Client: My target is a probable DNA metabolism protein from Geotoga petraea, possibly just one domain.

The target sequence: MLIKYDNTIEGFYCVLYYVYKNKIKPQDITFDQNTLFQTKTLRIKTIQKISDYIFDWLNKNFSKKVHKKVYYVFLSNLPNKEVFIIKYLNLINKFGEKLDKTYKSEVINVIKDYYKKVSFESHRFKGLIRFKELKNGYFYSIIEPDHNILPIISHHFSNRLTYENFIIHDTKRSFAYVHDNNIKDIVEIKNMDMNVDNFYSDDEFIFQEAWKIYHKHLSIKERYNPKLQRNFMPKRYWKNLTEF

My starting minibinder: HYDLKNMTIEDIKALAEKEFLAHKAAGLSNDKFMSDFLDIIEDYLELTGGTEDEKNELMDKAFALAA

Structure prediction before any mutation:
């Protein structure tokens, strides 16, 4: 069975809920759309209340270390990562967290390997990131990481640059972290043209694209009830999963 | 096994140097050293209630050795 969801952490928690409620075995599912076998496709809708339930359930039934590994591997580029995470949680639930310190399971070794890959890339970008000061006083940086490290490094810079206005733009995934007095969130930039002109060596062109993100954020804030602000992850998840 | 809870950040940095040389003498890769030492860093910070800045400091030391 092929499972599709919106590729958010909240969406993945809803997938976990469905899998556990229906007692689905991880060998009977895939998330890899390149699979050639004729299987039923199931679409899982993100429901915040279900996501919150699973977030709390993971924190109650597993250590912070286990939940952090789940999140980091979810952020990784591991093919079919969702199946590996489900197998990992099943093994830890059955045998206890002492299994996490062994090298006798391929699933455990893959989870450890990708956790460390995300950890190392995140650390490298904390030291490698360079901000350019824009004409409007914002600091702007572009990244093209192998893993989806933006949630991790944006939390890091949010804590260190509390009073600065800055943007970290992952151009590979079309997301940007925006930090100012009004917003401290990751926003999607779906309509941004990601062709060669967007990445020409012209910093002013890149500035114009970052400015579109800022204006889109302001427009959303002014038009919508504050409860309808775009948020790709609740602040509670962010704090618990990215802090050491 | 080390008595991590009673070590300072400077003690862990000195341990990083010791562990790097031991890995090198055993013919282990720099990637293996980084992997093994991240485990030590995380165990230390859990036992001591360490901060993200302390993690970053220890990671910087380890990357400098493995450079």
């Amino acid at each position: 069975m092929l499972i599709k969801y919106d590729n958010t952490i909240e969406g993945f928690y809803c997938v976990l809920y469905y899998v556990y409620k229906n007692k689905i075995k991880p060998q009977d599912i895939t998330f890899d759309q390149n699979t050639l076998f004729q299987t039923k496709t199931l679409r899982i809708k993100t429901i915040q209340k279900i996501s919150d339930y699973i977030f709390d359930w993971l924190n109650k039934n597993f250590s912070k270390k286990v939940h952090k590994k789940v999140y980091y591997v979810f952020l990784s580029n591991l093919p079919n990562k969702e199946v590996f995470i489900i197998k990992y949680l099943n093994l830890i639930n059955k045998f206890g967290e002492k299994l996490d310190k062994t090298y006798k399971s391929e699933v455990i070794n893959v989870i450890k390997d990708y956790y460390k890959k995300v950890s190392f890339e995140s650390h490298r970008f904390k030291g490698l990131i360079r901000f350019k000061e824009l004409k409007n006083g914002y600091f702007y940086s572009i990244i093209e990481p192998d893993h989806n490290i933006l949630p991790i490094i944006s939390h890091h810079f949010s804590n260190r640059l509390t009073y600065e206005n800055f943007i970290i733009h992952d151009t590979k995934r079309s997301f940007a972290y925006v930090h100012d007095n009004n917003i401290k969130d990751i926003v999607e930039i779906k309509n941004m043209d990601m062709n060669v002109d967007n990445f020409y060596s012209d910093d002013e062109f890149i500035f114009q694209e970052a400015w579109k993100i800022y204006h889109k954020h302001l427009s959303i804030k002014e038009r919508y009830n504050p409860k309808l602000q775009r948020n790709f992850m609740p602040k509670r998840y962010w704090k618990n999963l990215t802090e050491f | 096994h080390y008595d991590l809870k009673n070590m300072t950040i400077e003690d862990i940095k000195a341990l990083a140097e010791k562990e790097f040389l031991a890995h090198k003498a055993a013919g282990l890769s720099n990637d293996k050293f980084m992997s093994d030492f991240l485990d030590i860093i995380e165990d230390y910070l859990e036992l001591t209630g360490g901060t993200e800045d302390e993690k970053n400091e220890l990671m910087d030391k380890a990357f400098a050795l493995a450079a």

How does it sit?

Consultant: All structures and binding changes here come from a model's assessment of each variant, not from measurement. The binder's second and third helices face the target. Its M34, L38, M59 and F63 gather around target F120, while its E42, L45 and K55 lie against target F244. Acidic binder side chains pair with the target's K65, K116, K126 and R160.

Client: Does E46->P bind better or worse than the starting design?

Consultant: Worse; predicted binding drops. E46, in the second helix, forms a salt bridge with target K65, whereas proline makes no lasting contact. Lacking a backbone NH, it may also disturb the helix.

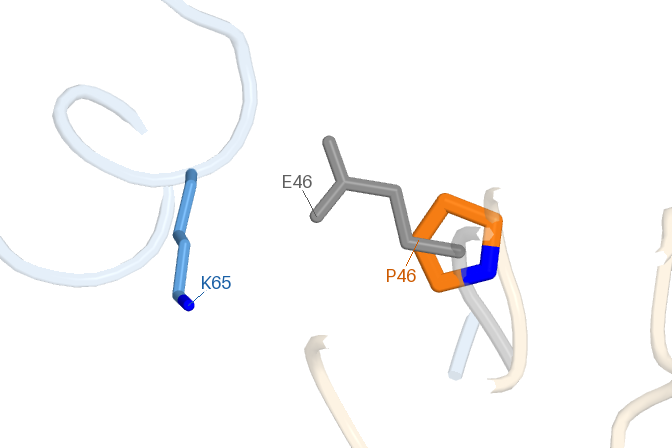
E46->P beside target K65, with the old side chain gray, the new one orange and target residues blue. These views use one predicted model apiece and draw its polar contacts as dashes; some don't hold up in repeat predictions, and the text doesn't count them.

Client: Is F63->Y an upgrade or a downgrade?

Consultant: A predicted downgrade. In the third helix, F63 rests against the target's F120, H123 and R124. Tyrosine keeps only H123, which suggests that the added hydroxyl fits this spot poorly.

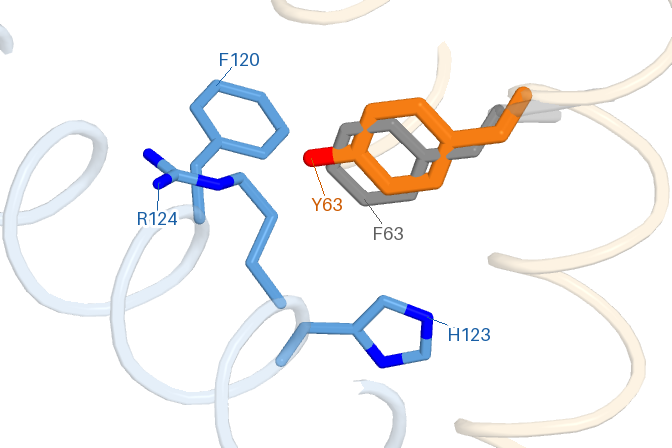
F63->Y with target F120, H123 and R124.

Client: Will E42->R let the binder engage more strongly?

Consultant: No, it is predicted to engage far less strongly. E42 hydrogen-bonds to target Y115 and lies against both that ring and F244. With arginine, the model finds no reliable placement for the binder, so the new contacts are unknown. Reversing the charge on this lysine-rich surface is a plausible cause.

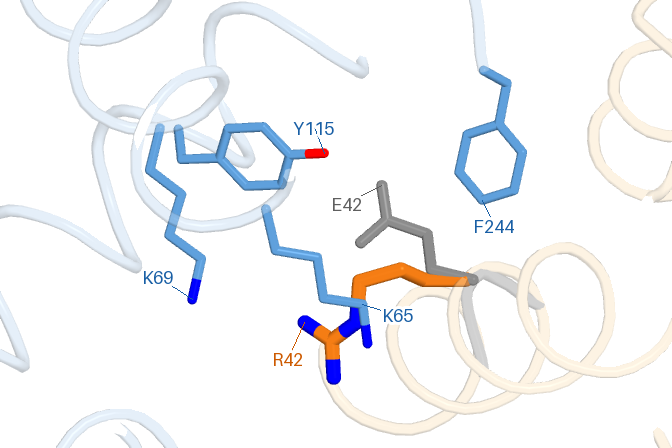
E42->R laid onto the earlier design's pose, with target K65, K69, Y115 and F244.

Client: Would K55->I bind better or worse?

Consultant: Far worse, by the prediction. K55, in the third helix, touches target F244 but sits near the like charge of target K68. Isoleucine removes that charge and keeps the F244 contact, and the binder gains salt bridges elsewhere, so the contacts don't explain the drop.

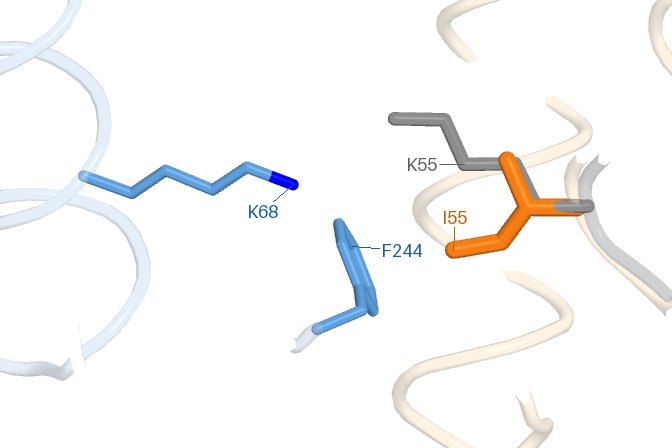
K55->I with target K68 and F244.

Client: Upgrade or downgrade for F63->H?

Consultant: A computed downgrade. Like tyrosine, histidine stays on target H123 but loses F120 and R124, and a new bridge from binder D43 to target K101 doesn't compensate. Both replacements are more polar than phenylalanine, so this site seems to prefer a nonpolar ring.

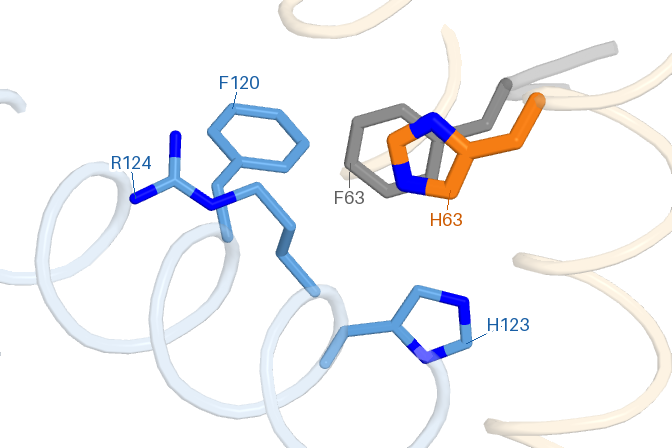
F63->H with target F120, H123 and R124.

Client: Does D39->N give a stronger hold?

Consultant: No, a weaker one is expected. D39, in the second helix, forms a salt bridge with target K116. Neutral asparagine loses it and only grazes target Y103. Binder S35 also loses its backbone hydrogen bond with K116, so the aspartate may help position that lysine.

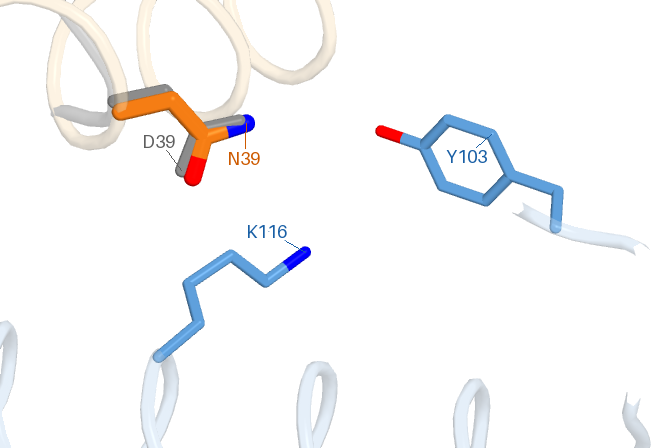
D39->N with target Y103 and K116.

Client: Is N56->D better or worse for binding?

Consultant: Better; predicted binding improves. N56, in the third helix, simply rests on target H123. Aspartate keeps that contact, adds a hydrogen bond to it and forms a salt bridge with target K126. Binder F63 slips off target R124, but binder D43, E52 and K55 gain polar contacts. The likely benefit is a negative charge beside a lysine, with almost no change in shape. This becomes the best design so far, and we build on it.

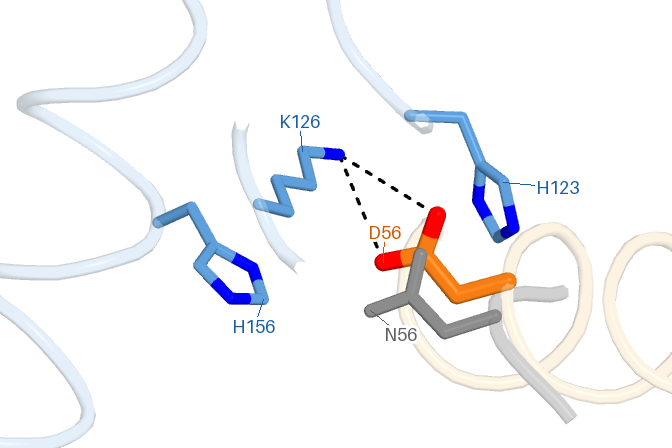
N56->D with target H123, K126 and H156.

Client: On that background, is D39->E an upgrade?

Consultant: It is a predicted downgrade. Here D39 hydrogen-bonds to target Y103 as well as bridging to K116. The longer glutamate pairs with target K69 instead and approaches the like charge of target D100. The backbone bond between binder S35 and target K116 disappears again, and binder E42 and L45 leave F244. Taken with the asparagine result, this suggests that both charge and length matter.

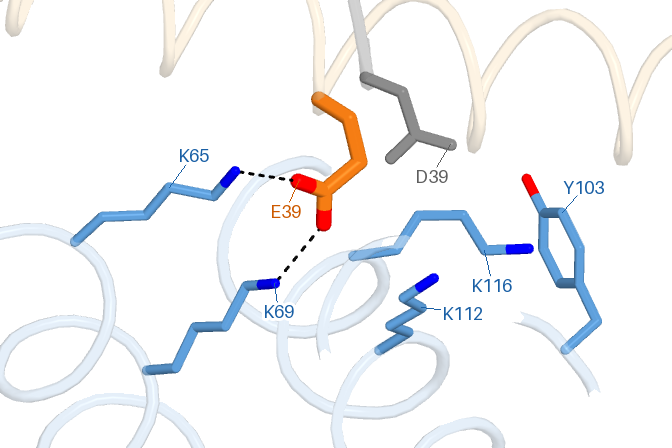
D39->E with target K65, K69, Y103, K112 and K116.

Client: Will E42->M engage the target more strongly?

Consultant: No, less strongly in the model. Methionine still touches target F244 but gives up the hydrogen bond and packing with Y115. Binder E52 and K55 also lose polar contacts. A greasy chain apparently cannot stand in for the carboxylate.

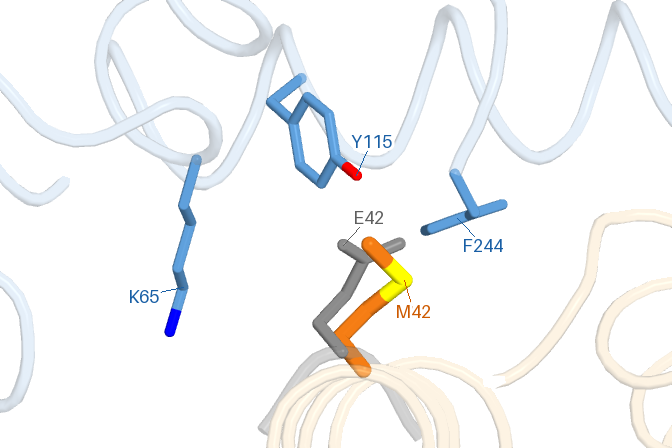
E42->M with target K65, Y115 and F244.

Client: Should I expect better or worse from G50->Y?

Consultant: Expect worse binding. G50, in the loop between the two contacting helices, only brushes target F244, and tyrosine does no more. Meanwhile binder E42, L45 and K55 all come off F244, despite gains elsewhere. Glycine may allow a turn that keeps those residues in place.

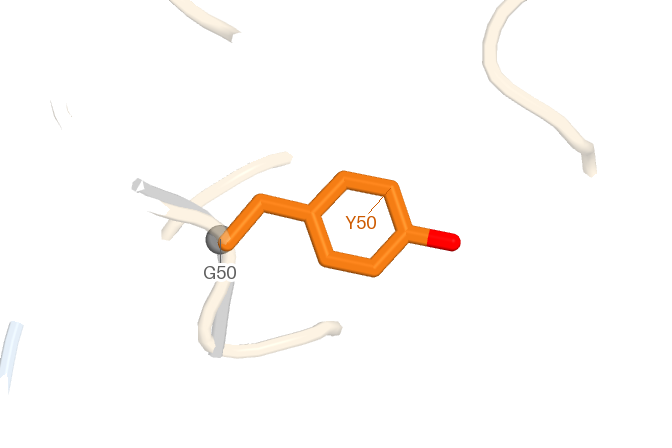
G50->Y, with the old binder laid onto the new pose and no target residue near enough to draw.

Client: Which way does K55->Y go, up or down?

Consultant: Up; it is a predicted upgrade. Tyrosine gives up the lysine's hydrogen bond to target S119, but keeps the F244 contact and removes the like charge near K68. Nearby contacts rearrange: binder E52 trades target K68 for H156 and R160, and binder D56 gains R160 while losing its hydrogen bond to H123. Isoleucine also removed the charge and fared badly, albeit before N56->D, so charge relief alone is an unlikely explanation. An aromatic ring may suit F244 better. The best design so far now carries N56->D/K55->Y.

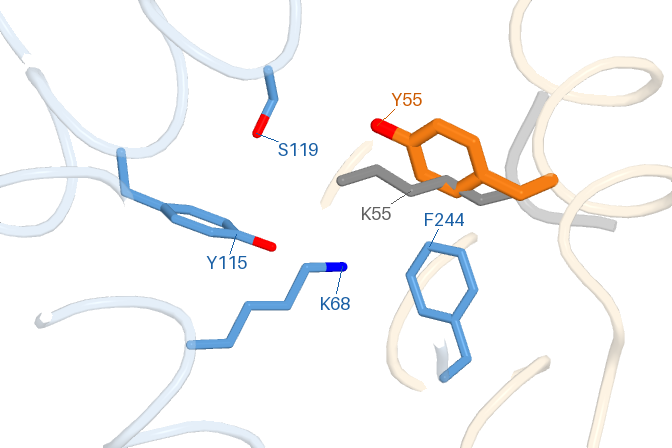
K55->Y with target K68, Y115, S119 and F244.

Client: Does adding T51->W strengthen the interaction?

Consultant: No, the model makes it much weaker. T51, in the loop, just skims target F244, and tryptophan finds no stable partner. The binder shifts, losing the D39 bridge and S35 backbone bond to target K116, along with L45's contact with F244. The bulky ring may be hard to accommodate in the original pose.

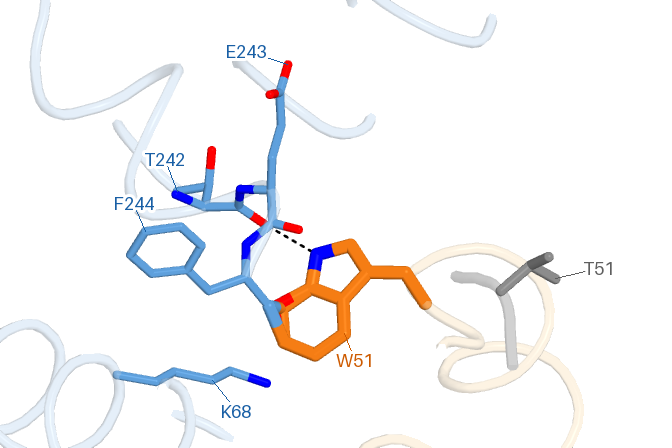
T51->W with target K68, T242, E243 and F244.

Client: Better or worse with L38->P?

Consultant: Far worse; predicted binding falls sharply. L38, in the second helix, nestles against target K116 and F120, and proline reaches only F120. Binder D56 and F63 also lose their contacts with target R160 and R124, respectively. Proline probably both underfills the site and distorts the helix.

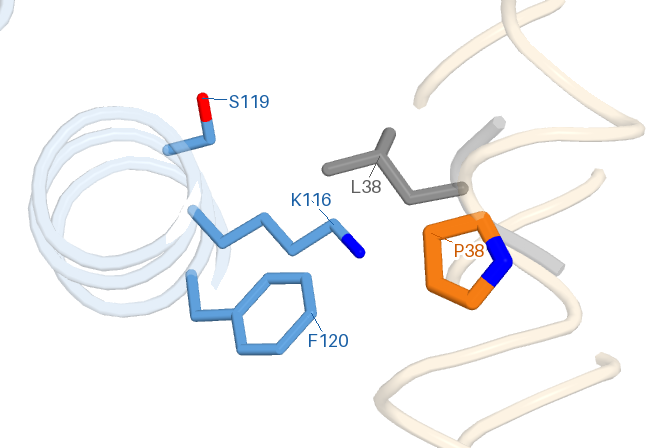
L38->P with target K116, S119 and F120.

Client: And is L38->F an upgrade or a downgrade?

Consultant: An upgrade, as modelled. Phenylalanine keeps leucine's contacts with target K116 and F120 and extends to Y115 and S119. The larger ring seems to fill the space along this target helix more completely. It joins the best design so far, making N56->D/K55->Y/L38->F.

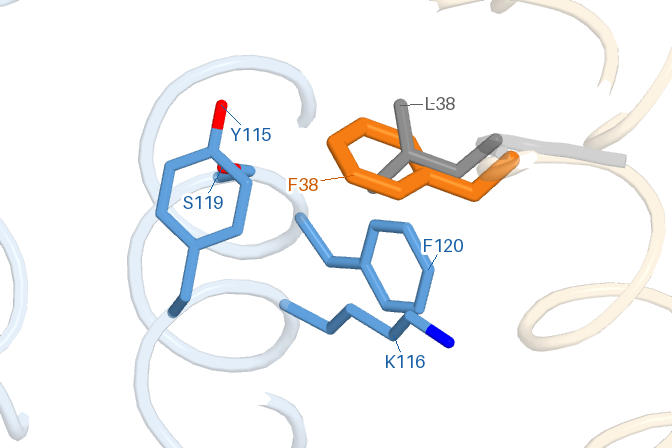
L38->F with target Y115, K116, S119 and F120.

Client: Will T51->L make that design engage more strongly?

Consultant: No, about as strongly, by the prediction. Leucine, like threonine, has only a glancing contact with target F244. This loop position seems to tolerate a moderate side chain without profiting from it, so threonine stays.

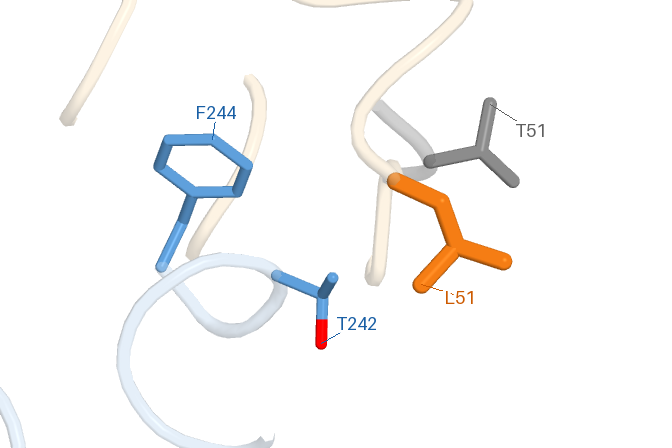
T51->L with target T242 and F244.

Client: So which design is best overall?

Consultant: The one with L38->F/K55->Y/N56->D. It is predicted to bind far better than the starting design, and the model is confident about its interface.

Its sequence: HYDLKNMTIEDIKALAEKEFLAHKAAGLSNDKFMSDFFDIIEDYLELTGGTEDEYDELMDKAFALAA

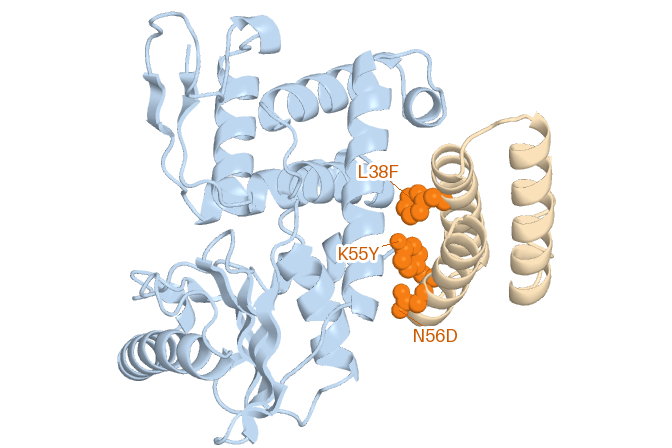
The final complex, with the target pale blue, the binder pale orange and side chains that differ from the start as orange spheres.

Client: What does this target want from a binder?

Consultant: The predictions favor a nonpolar cluster around target F120, with phenylalanine at binder positions 38 and 63 alongside M34 and M59, and a second patch where binder L45 and Y55 meet target F244. Around these they favor well-placed acids: binder D39 for target K116 and Y103, E42 for Y115, E46 for K65, and D56 for K126. Binder S35, E52 and D60 add hydrogen bonds, though none was varied.

They disfavor proline in the second helix, more polar rings at 63, isoleucine at 55, and bulky aromatics at loop positions 50 and 51. At 42, avoid reversing or removing the charge. At 39, avoid even close relatives of aspartate, since its reach appears to matter along with its charge.